Antibody swaps against a Streptomyces phosphopantetheinyl transferase

The target was a 4'-phosphopantetheinyl transferase family protein from Streptomyces.

Target sequence: MHFSLSHSGGGVLLAFAASPVGVDLQRVPNLKVADRVADLLTAEERQELAAHDVLTRPTAFARVWTRKEAYLKGLGMGLGRAPSLDYLGAGEAPVSPAGWCVRDVTAGSGYAAAVAVRLEEVDTI

Starting antibody Fv, numbered sequentially along each chain: VH: EVQLVQSGAEVKKPGSSVKVSCKASGGTIYNHVTSWVRQAPGQGLEWMGGILLLFDTINYAQKFQGRVTITADESTSTAYMELSSLRSEDTAVYYCARMEGVLSTDPSFISSWGQGTLVTVSS VL: NFMLTQPHSVSESPGKTVTISCTRSSGSDIPLEVYWYQQRPGSAPTTVIYRNTYRPSGVPDRFSGSIDSSSNSASLTISGLKTEDEADYYCQSLDISLNTAVFGGGTKLTVL

Modelled complex:
């Protein structure tokens, strides 16, 4: 049994799985912080975020960031692995890295959240 | 890897203040939490607070709220901890610690520790 | 506002296995998440386990961590004990309500 715990702004997110799992909860930051931290993402993700207007970009940033943090937590690395090394995307659904399933989690107004679960080896007949 | 080098030992009188520095080499302090942890002689470890410049976040342990000030200067890759209104029970080794995890100044995995700075508070 | 309780000391012979416990003082709906640190005399601590079960690079696989939710406790297990494992060991967890780190009192491991 594996679990992952995240907290932000008084909120708590907890996930349990039979395989390695990471979860992240992030209060949406202001535009200045969102734009500054986005410099750590892939070039493709930065370009996707730049297409958002100033009202939606902080929320879009938080979604990308929670996807990456959830994945990195699932790997057991935190920020030991650079966020620019893996493309997860700023689109409506994350692009899952090989061997993983990354999904957004509904977390309420002013928050973003994501979960990442390692996939078991596929049984074949 | 990243090394944390702290300022030298200090002897202080009760009621005064101390400011300990922690310089990172081989990496930036900008996008990692820098925490401060102290250890009184013969005692355990006690978390004091931390700073993350990337998110403009500073957190203090409740016990030290109002007496501790944590700052950092990205241009010199140096974090600082200042403890005021010193008492004899503040005699301890003070460590800085580099943490993994970017989204919070909450305590998390520590990847590097400084060598420690002995602060002695005596009359 | 909780405490983490560790045994004051443990001892065991080289080659054997030791387990160091870390018990959270009060119940919580939040699962226990624990980090383990090794501190040799006169040295700064080093991390041996994070997030209950993960080892940092360079930490031998004979170090392992576990949790027991029913007893509100975590354990550090060191198998194949070596004399260099003689140190103080601290557990640490998060108090989310106070947004602070809480350390256990430490356990002195003696390898006879």
């Amino acid at each position: 049994m594996h679990f992952s715990l995240s907290h932000s702004g008084g909120g708590v997110l907890l996930a349990f799985a039979a395989s390695p799992v990471g979860v992240d909860l992030q209060r949406v930051p202001n535009l200045k912080v969102a734009d500054r931290v986005a410099d750590l993402l892939t070039a493709e993700e930065r370009q996707e975020l730049a297409a958002h207007d100033v009202l939606t970009r902080p929320t879009a940033f938080a979604r990308v960031w929670t996807r990456k943090e959830a994945y990195l937590k699932g790997l057991g690395m935190g920020l030991g692995r650079a966020p620019s090394l893996d493309y997860l995307g700023a689109g409506e659904a994350p692009v899952s890295p090989a061997g993983w399933c990354v999904r957004d989690v509904t977390a309420g107004s002013g928050y973003a959240a994501a979960v990442a679960v390692r996939l078991e080896e596929v049984d074949t007949i | 890897e990243v090394q944390l080098v702290q300022s030298g030992a200090e002897v202080k009188k009760p009621g005064s203040s101390v400011k300990v520095s922690c310089k990172a080499s081989g990496g930036t302090i900008y996008n990692h939490v820098t925490s401060w942890v102290r250890q009184a002689p013969g005692q355990g470890l006690e978390w004091m607070g931390g700073i993350l410049l990337l998110f403009d976040t500073i957190n203090y342990a409740q016990k030290f709220q109002g007496r501790v000030t944590i700052t950092a200067d990205e241009s010199t890759s140096t974090a600082y901890m200042e403890l005021s209104s010193l008492r004899s029970e503040d005699t301890a080794v003070y460590y800085c610690a580099r943490m993994e995890g970017v989204l919070s100044t909450d305590p998390s995995f520590i990847s590097s520790w400084g060598q420690g700075t002995l602060v002695t508070v005596s009359s | 506002n909780f405490m983490l309780t560790q045994p004051h000391s443990v001892s065991e012979s080289p080659g054997k296995t030791v387990t160091i416990s870390c018990t959270r003082s009060s119940g919580s709906d939040i699962p226990l998440e624990v980090y383990w640190y090794q501190q040799r005399p006169g040295s700064a601590p080093t991390t041996v386990i994070y997030r209950n079960t993960y080892r940092p690079s360079g930490v031998p696989d004979r170090f392992s961590g576990s949790i027991d939710s029913s007893s509100n406790s975590a354990s550090l297990t060191i198998s194949g004990l070596k004399t260099e494992d003689e140190a103080d060991y601290y557990c640490q967890s998060l108090d989310i309500s106070l947004n602070t780190a809480v350390f256990g009192g430490g356990t002195k491991l003696t390898v006879l």

All structures and binding effects here were computed, and however plausible, none was measured.

Variant 1. Heavy L52H, E100S and G101R came together. Only Glu100 had held steady contacts, resting on target Leu79 and hydrogen-bonding to the Gly80 backbone. Predicted affinity rose, and this became the working design. The antibody shifted: heavy Arg101 lay against target Lys73 despite their like charges, heavy Glu74 formed a salt bridge with target Arg36, and heavy Val102 reached target Leu40. Heavy His52 and Ser100 made no lasting contact, so the gain may have reflected the overall repositioning.

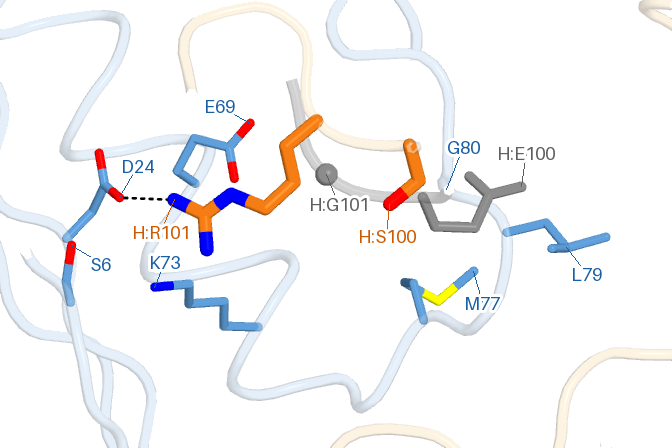
Heavy G101R and E100S, with old side chains gray, new ones orange, and target residues including Glu69, Lys73 and Leu79 blue. These views use one predicted model apiece and draw its polar contacts as dashes; a bond that most other predictions lack is treated as absent in the text.

Variant 2. Heavy F109L and light Y50H replaced a ring resting on target Leu79 and a tyrosine hydrogen-bonded to the target's Gly76 backbone. Predicted affinity was essentially unchanged, and neither swap was kept. Both contacts faded, perhaps offset as heavy Arg101 paired with target Glu69 and light Glu33 met target Phe3.

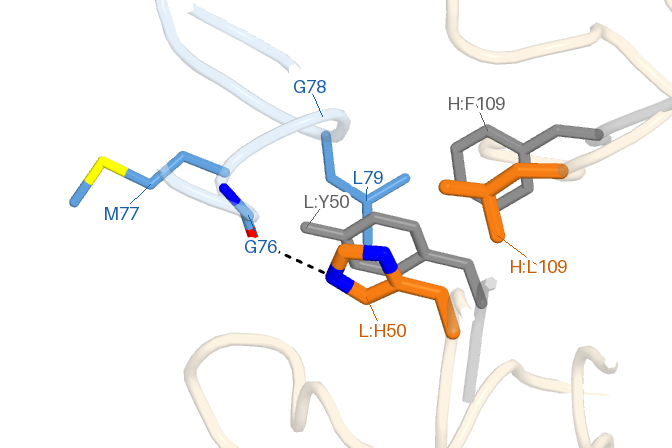
Light Y50H and heavy F109L beside target Gly76, Gly78 and Leu79.

Variant 3. The swaps were heavy F55W, T57I and M99G. Phe55 had only grazed target Gln26, Pro29 and Val33, while the others had no steady contact. The modelled interaction was about as strong, so the working design stood. Heavy Trp55 lay against target Arg27 and Pro29, but the larger ring brought no evident benefit in this combination.

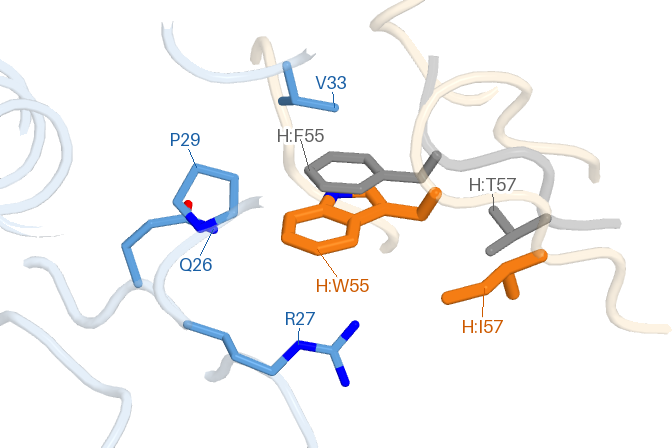
Heavy F55W and T57I with target Gln26, Arg27, Pro29 and Val33.

Variant 4. Light P31T and N99D altered a proline nestled against target Phe3, Leu14 and Phe16, and an asparagine brushing target His7. Predicted affinity fell sharply, and the pair was discarded. Light Thr31 retained only target Phe3, while light Asp99 still brushed target His7. A polar threonine probably suited this hydrophobic patch less than proline's ring, although the added charge could also have mattered.

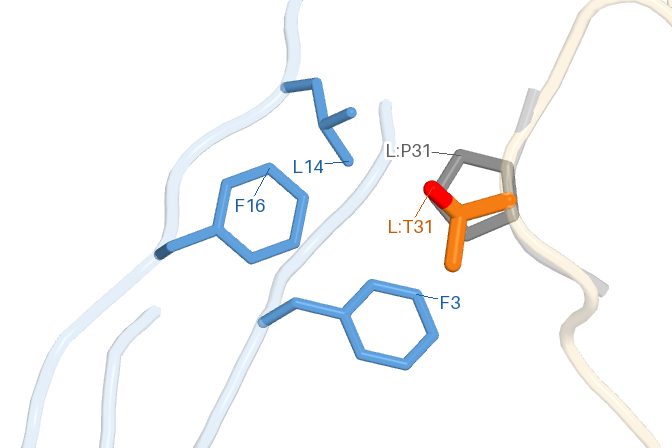
Light P31T with target Phe3, Leu14 and Phe16.

Variant 5. Heavy Y30M accompanied heavy L103P. Tyr30 had leaned on target Arg36, and Leu103 on target Gln26, Val37, Phe61 and Trp65. The modelled interaction got weaker, and both swaps were dropped. Heavy Met30 kept its partner, but the antibody shifted, heavy Pro103 merely skimmed target Glu69 and Lys73, and heavy Val102 lost target Leu40 and Trp65. Losing this hydrophobic packing was the likely cost.

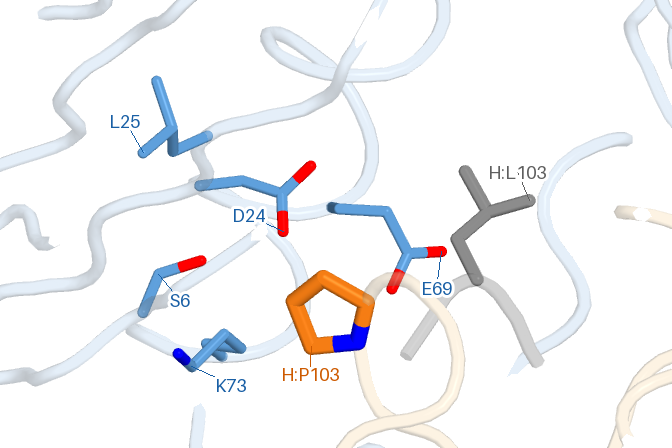
Heavy L103P near target Asp24, Glu69 and Lys73, with the old binder overlaid on the new pose.

Variant 6. Heavy F55L was paired with light T100Q. The phenylalanine had sat loosely by target Gln26, Pro29 and Val33, and the threonine had no steady partner. Predicted affinity was higher, making this the working design. Heavy Leu55 settled against target Val33, suggesting that a smaller, branched side chain fitted this helix. Light Gln100 found no partner, but heavy Arg101 gained a salt bridge to target Glu69, and light Ile67 reached target Phe3.

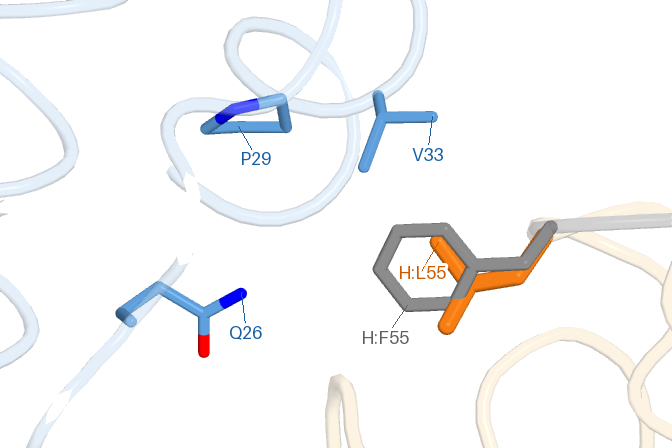
Heavy F55L beside target Gln26, Pro29 and Val33.

Variant 7. Heavy D106L came with light Y54T and L94Q. Heavy Asp106 had hydrogen-bonded to target His7, which light Leu94 also touched, and light Tyr54 had covered target Gly76. Predicted affinity held roughly level, and the working design stayed. All the replacements made only glancing contact, while light Arg51 gained a hydrogen bond to the target's Phe3 backbone. The original contacts were apparently dispensable or compensated.

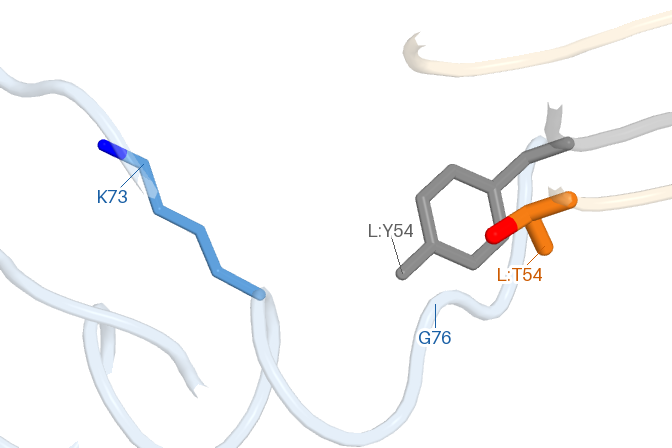
Light Y54T with target Lys73 and Gly76.

Variant 8. Heavy N31S and L55F changed an asparagine grazing target Leu40 and the leucine on target Val33. Predicted affinity was lower, so neither was retained. Heavy Ser31 had no steady contact, and heavy Phe55 still rested on target Val33. The contacts explained little, though the result agreed with a preference for leucine at heavy position 55.

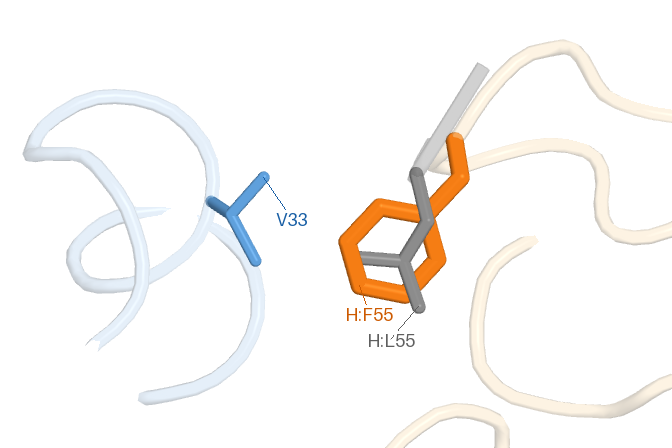
Heavy L55F next to target Val33.

Variant 9. Light E33Y and N52Y replaced residues that had scarcely reached target Leu5 and Phe3, respectively. The modelled interaction became much weaker, and the variant was set aside. Both tyrosines pressed on target Phe3, and light Tyr33 also on target Leu5. Elsewhere, heavy Arg101 lost a salt bridge to target Asp24, and heavy Val102 left target Leu40. The added bulk may have disturbed the seating of the heavy CDR3 loop.

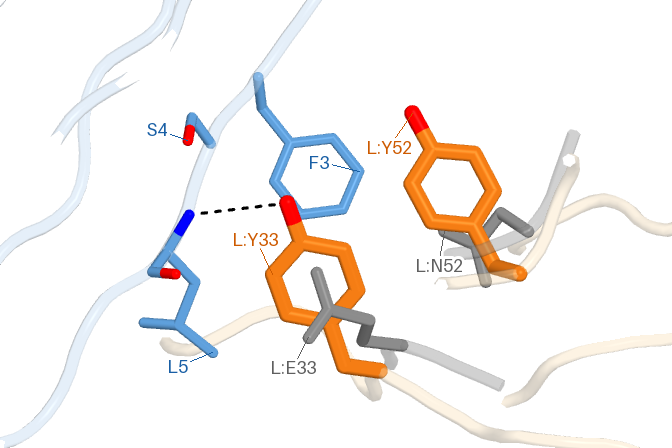
Light E33Y and N52Y with target Phe3, Ser4 and Leu5.

Variant 10. Heavy S111I joined light N52F and I96H. The serine had skimmed target Leu79, the asparagine had skimmed target Phe3, and the isoleucine had rested on target His7. Predicted affinity fell, leaving the working design in place. Each replacement packed against the same partner, and light His96 added a hydrogen bond. However, heavy Asp106 and light Leu94 stopped packing against target His7, and the salt bridge to target Glu69 disappeared, possibly outweighing the local gains.

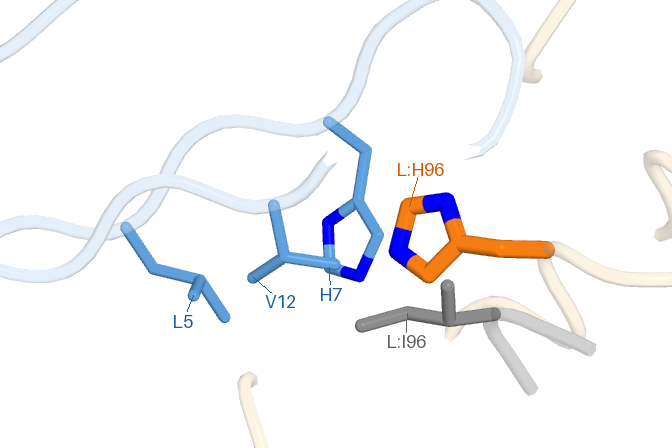
Light I96H among target Leu5, His7 and Val12.

Variant 11. Heavy L103I and D106Y changed the leucine lying against target Gln26, Val37, Phe61 and Trp65, and the aspartate bonded to target His7. Predicted affinity was far lower, and neither swap survived. Heavy Ile103 kept only target Val37 and Trp65, while heavy Tyr106 touched target His7 without a hydrogen bond. Variant 7 had tolerated losing that bond, so isoleucine's different branching or tyrosine's bulk seemed likelier causes.

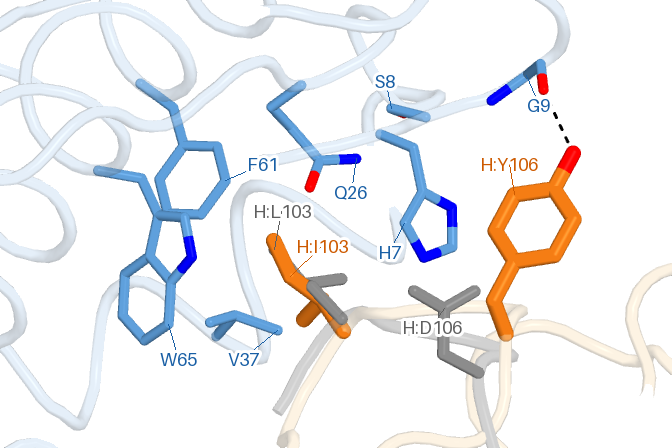
Heavy L103I and D106Y with target His7, Gln26, Val37, Phe61 and Trp65.

Variant 12. Heavy F109Y and light P31N altered the ring on target Leu79 and the proline on target Phe3, Leu14 and Phe16. The modelled interaction weakened, and the pair was dropped. Heavy Tyr109 preserved its contact, but light Asn31 left the hydrophobic patch and only brushed target Leu5, which light Ile30 released. As in variant 4, replacing the proline was the probable cause.

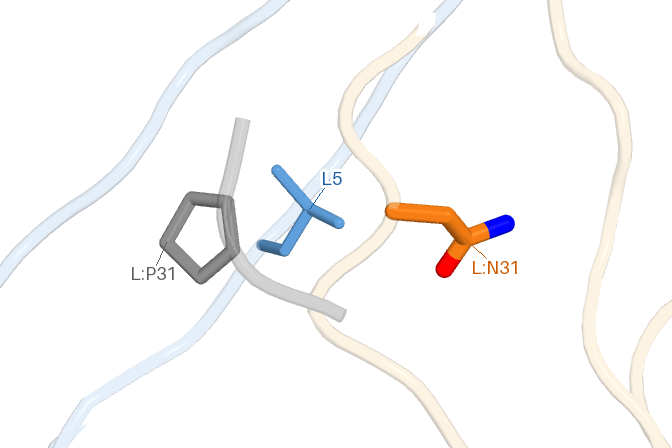
Light P31N near target Leu5, with the old binder overlaid on the new pose.

Variant 13. Heavy D56E and M99G replaced residues with no steady target contact in the working design. Predicted affinity rose, and both were carried forward. Neither new residue touched the target consistently, so the contacts did not explain the gain. M99G had also appeared in variant 3 without a net benefit, but neither swap had been tried alone.

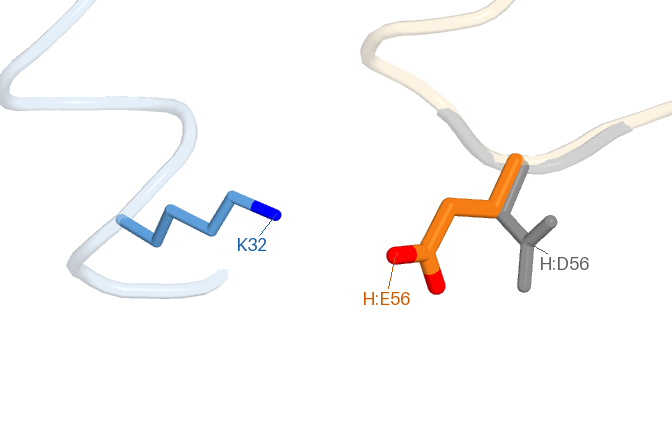
Heavy D56E with target Lys32.

Variant 14. Heavy L55F and R101N came with light D29R. The leucine had rested on target Val33, the arginine had paired with target Glu69 near Lys73, and the aspartate had grazed target Leu14. Predicted affinity fell, and the working design was retained. Heavy Asn101 lost the salt bridge, while heavy Phe55 and light Arg29 made only faint contact. Both lost charge pairing and looser packing plausibly contributed.

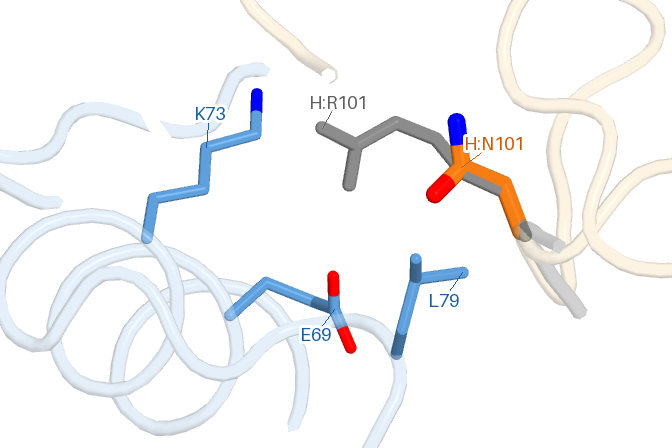
Heavy R101N with target Glu69, Lys73 and Leu79.

Variant 15. Light P31I and Y50Q replaced the proline on target Phe3, Leu14 and Phe16, and the tyrosine hydrogen-bonded to the target backbone at Gly76 and Gly78. The modelled interaction was weaker, and neither swap was adopted. Light Ile31 had no steady contact, although light Leu32 partly covered the patch, and light Gln50 traded the hydrogen bonds for contact with target Leu79. Hydrophobicity alone seemed not to replace proline's shape, though Y50Q may have shared the cost.

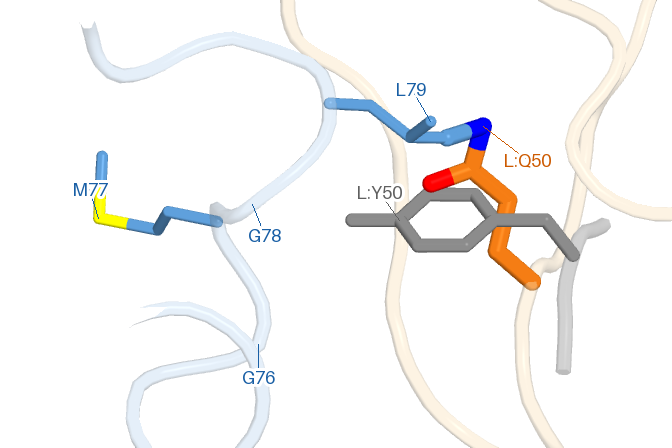
Light Y50Q beside target Gly76, Met77, Gly78 and Leu79.

The best design overall was variant 13, with a confidently modelled interface and far higher predicted affinity than the start. It carried heavy L52H, F55L, D56E, M99G, E100S and G101R, plus light T100Q.

Final sequence: VH: EVQLVQSGAEVKKPGSSVKVSCKASGGTIYNHVTSWVRQAPGQGLEWMGGIHLLLETINYAQKFQGRVTITADESTSTAYMELSSLRSEDTAVYYCARGSRVLSTDPSFISSWGQGTLVTVSS VL: NFMLTQPHSVSESPGKTVTISCTRSSGSDIPLEVYWYQQRPGSAPTTVIYRNTYRPSGVPDRFSGSIDSSSNSASLTISGLKTEDEADYYCQSLDISLNQAVFGGGTKLTVL

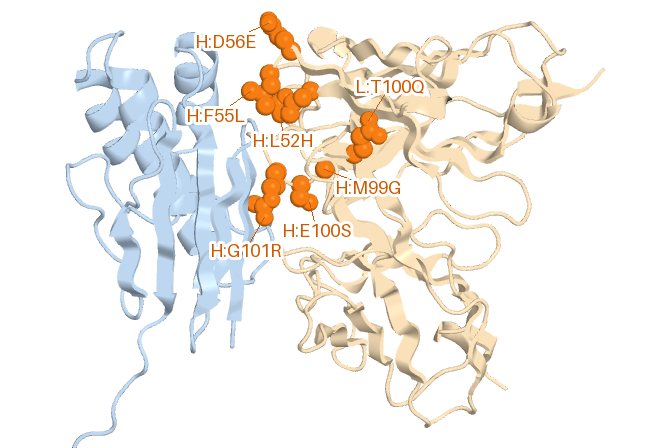
The whole final complex, with the target pale blue, the binder pale orange, and side chains that differ from the start as orange spheres.

Because swaps always came in groups, the preferences at single positions remained inferences. The predictions favored closely fitting nonpolar side chains on two target patches: light Pro31 against the strand residues Phe3, Leu14 and Phe16, and heavy Val102 and Leu103 against the helical residues Val37, Leu40, Phe61 and Trp65. They also favored leucine at heavy position 55, beside target Val33, and a long, positive arginine at heavy position 101, within reach of target Glu69. Acidic heavy Glu74 complemented target Arg36, though it was never varied. Contacts around target His7 and the target loop from Gly76 to Leu79 tolerated some substitution.

The predictions argued against replacing light Pro31 or heavy Leu103, restoring phenylalanine at heavy position 55, or adding aromatic bulk at light positions 33 and 52, where new local contacts came with losses elsewhere in the interface.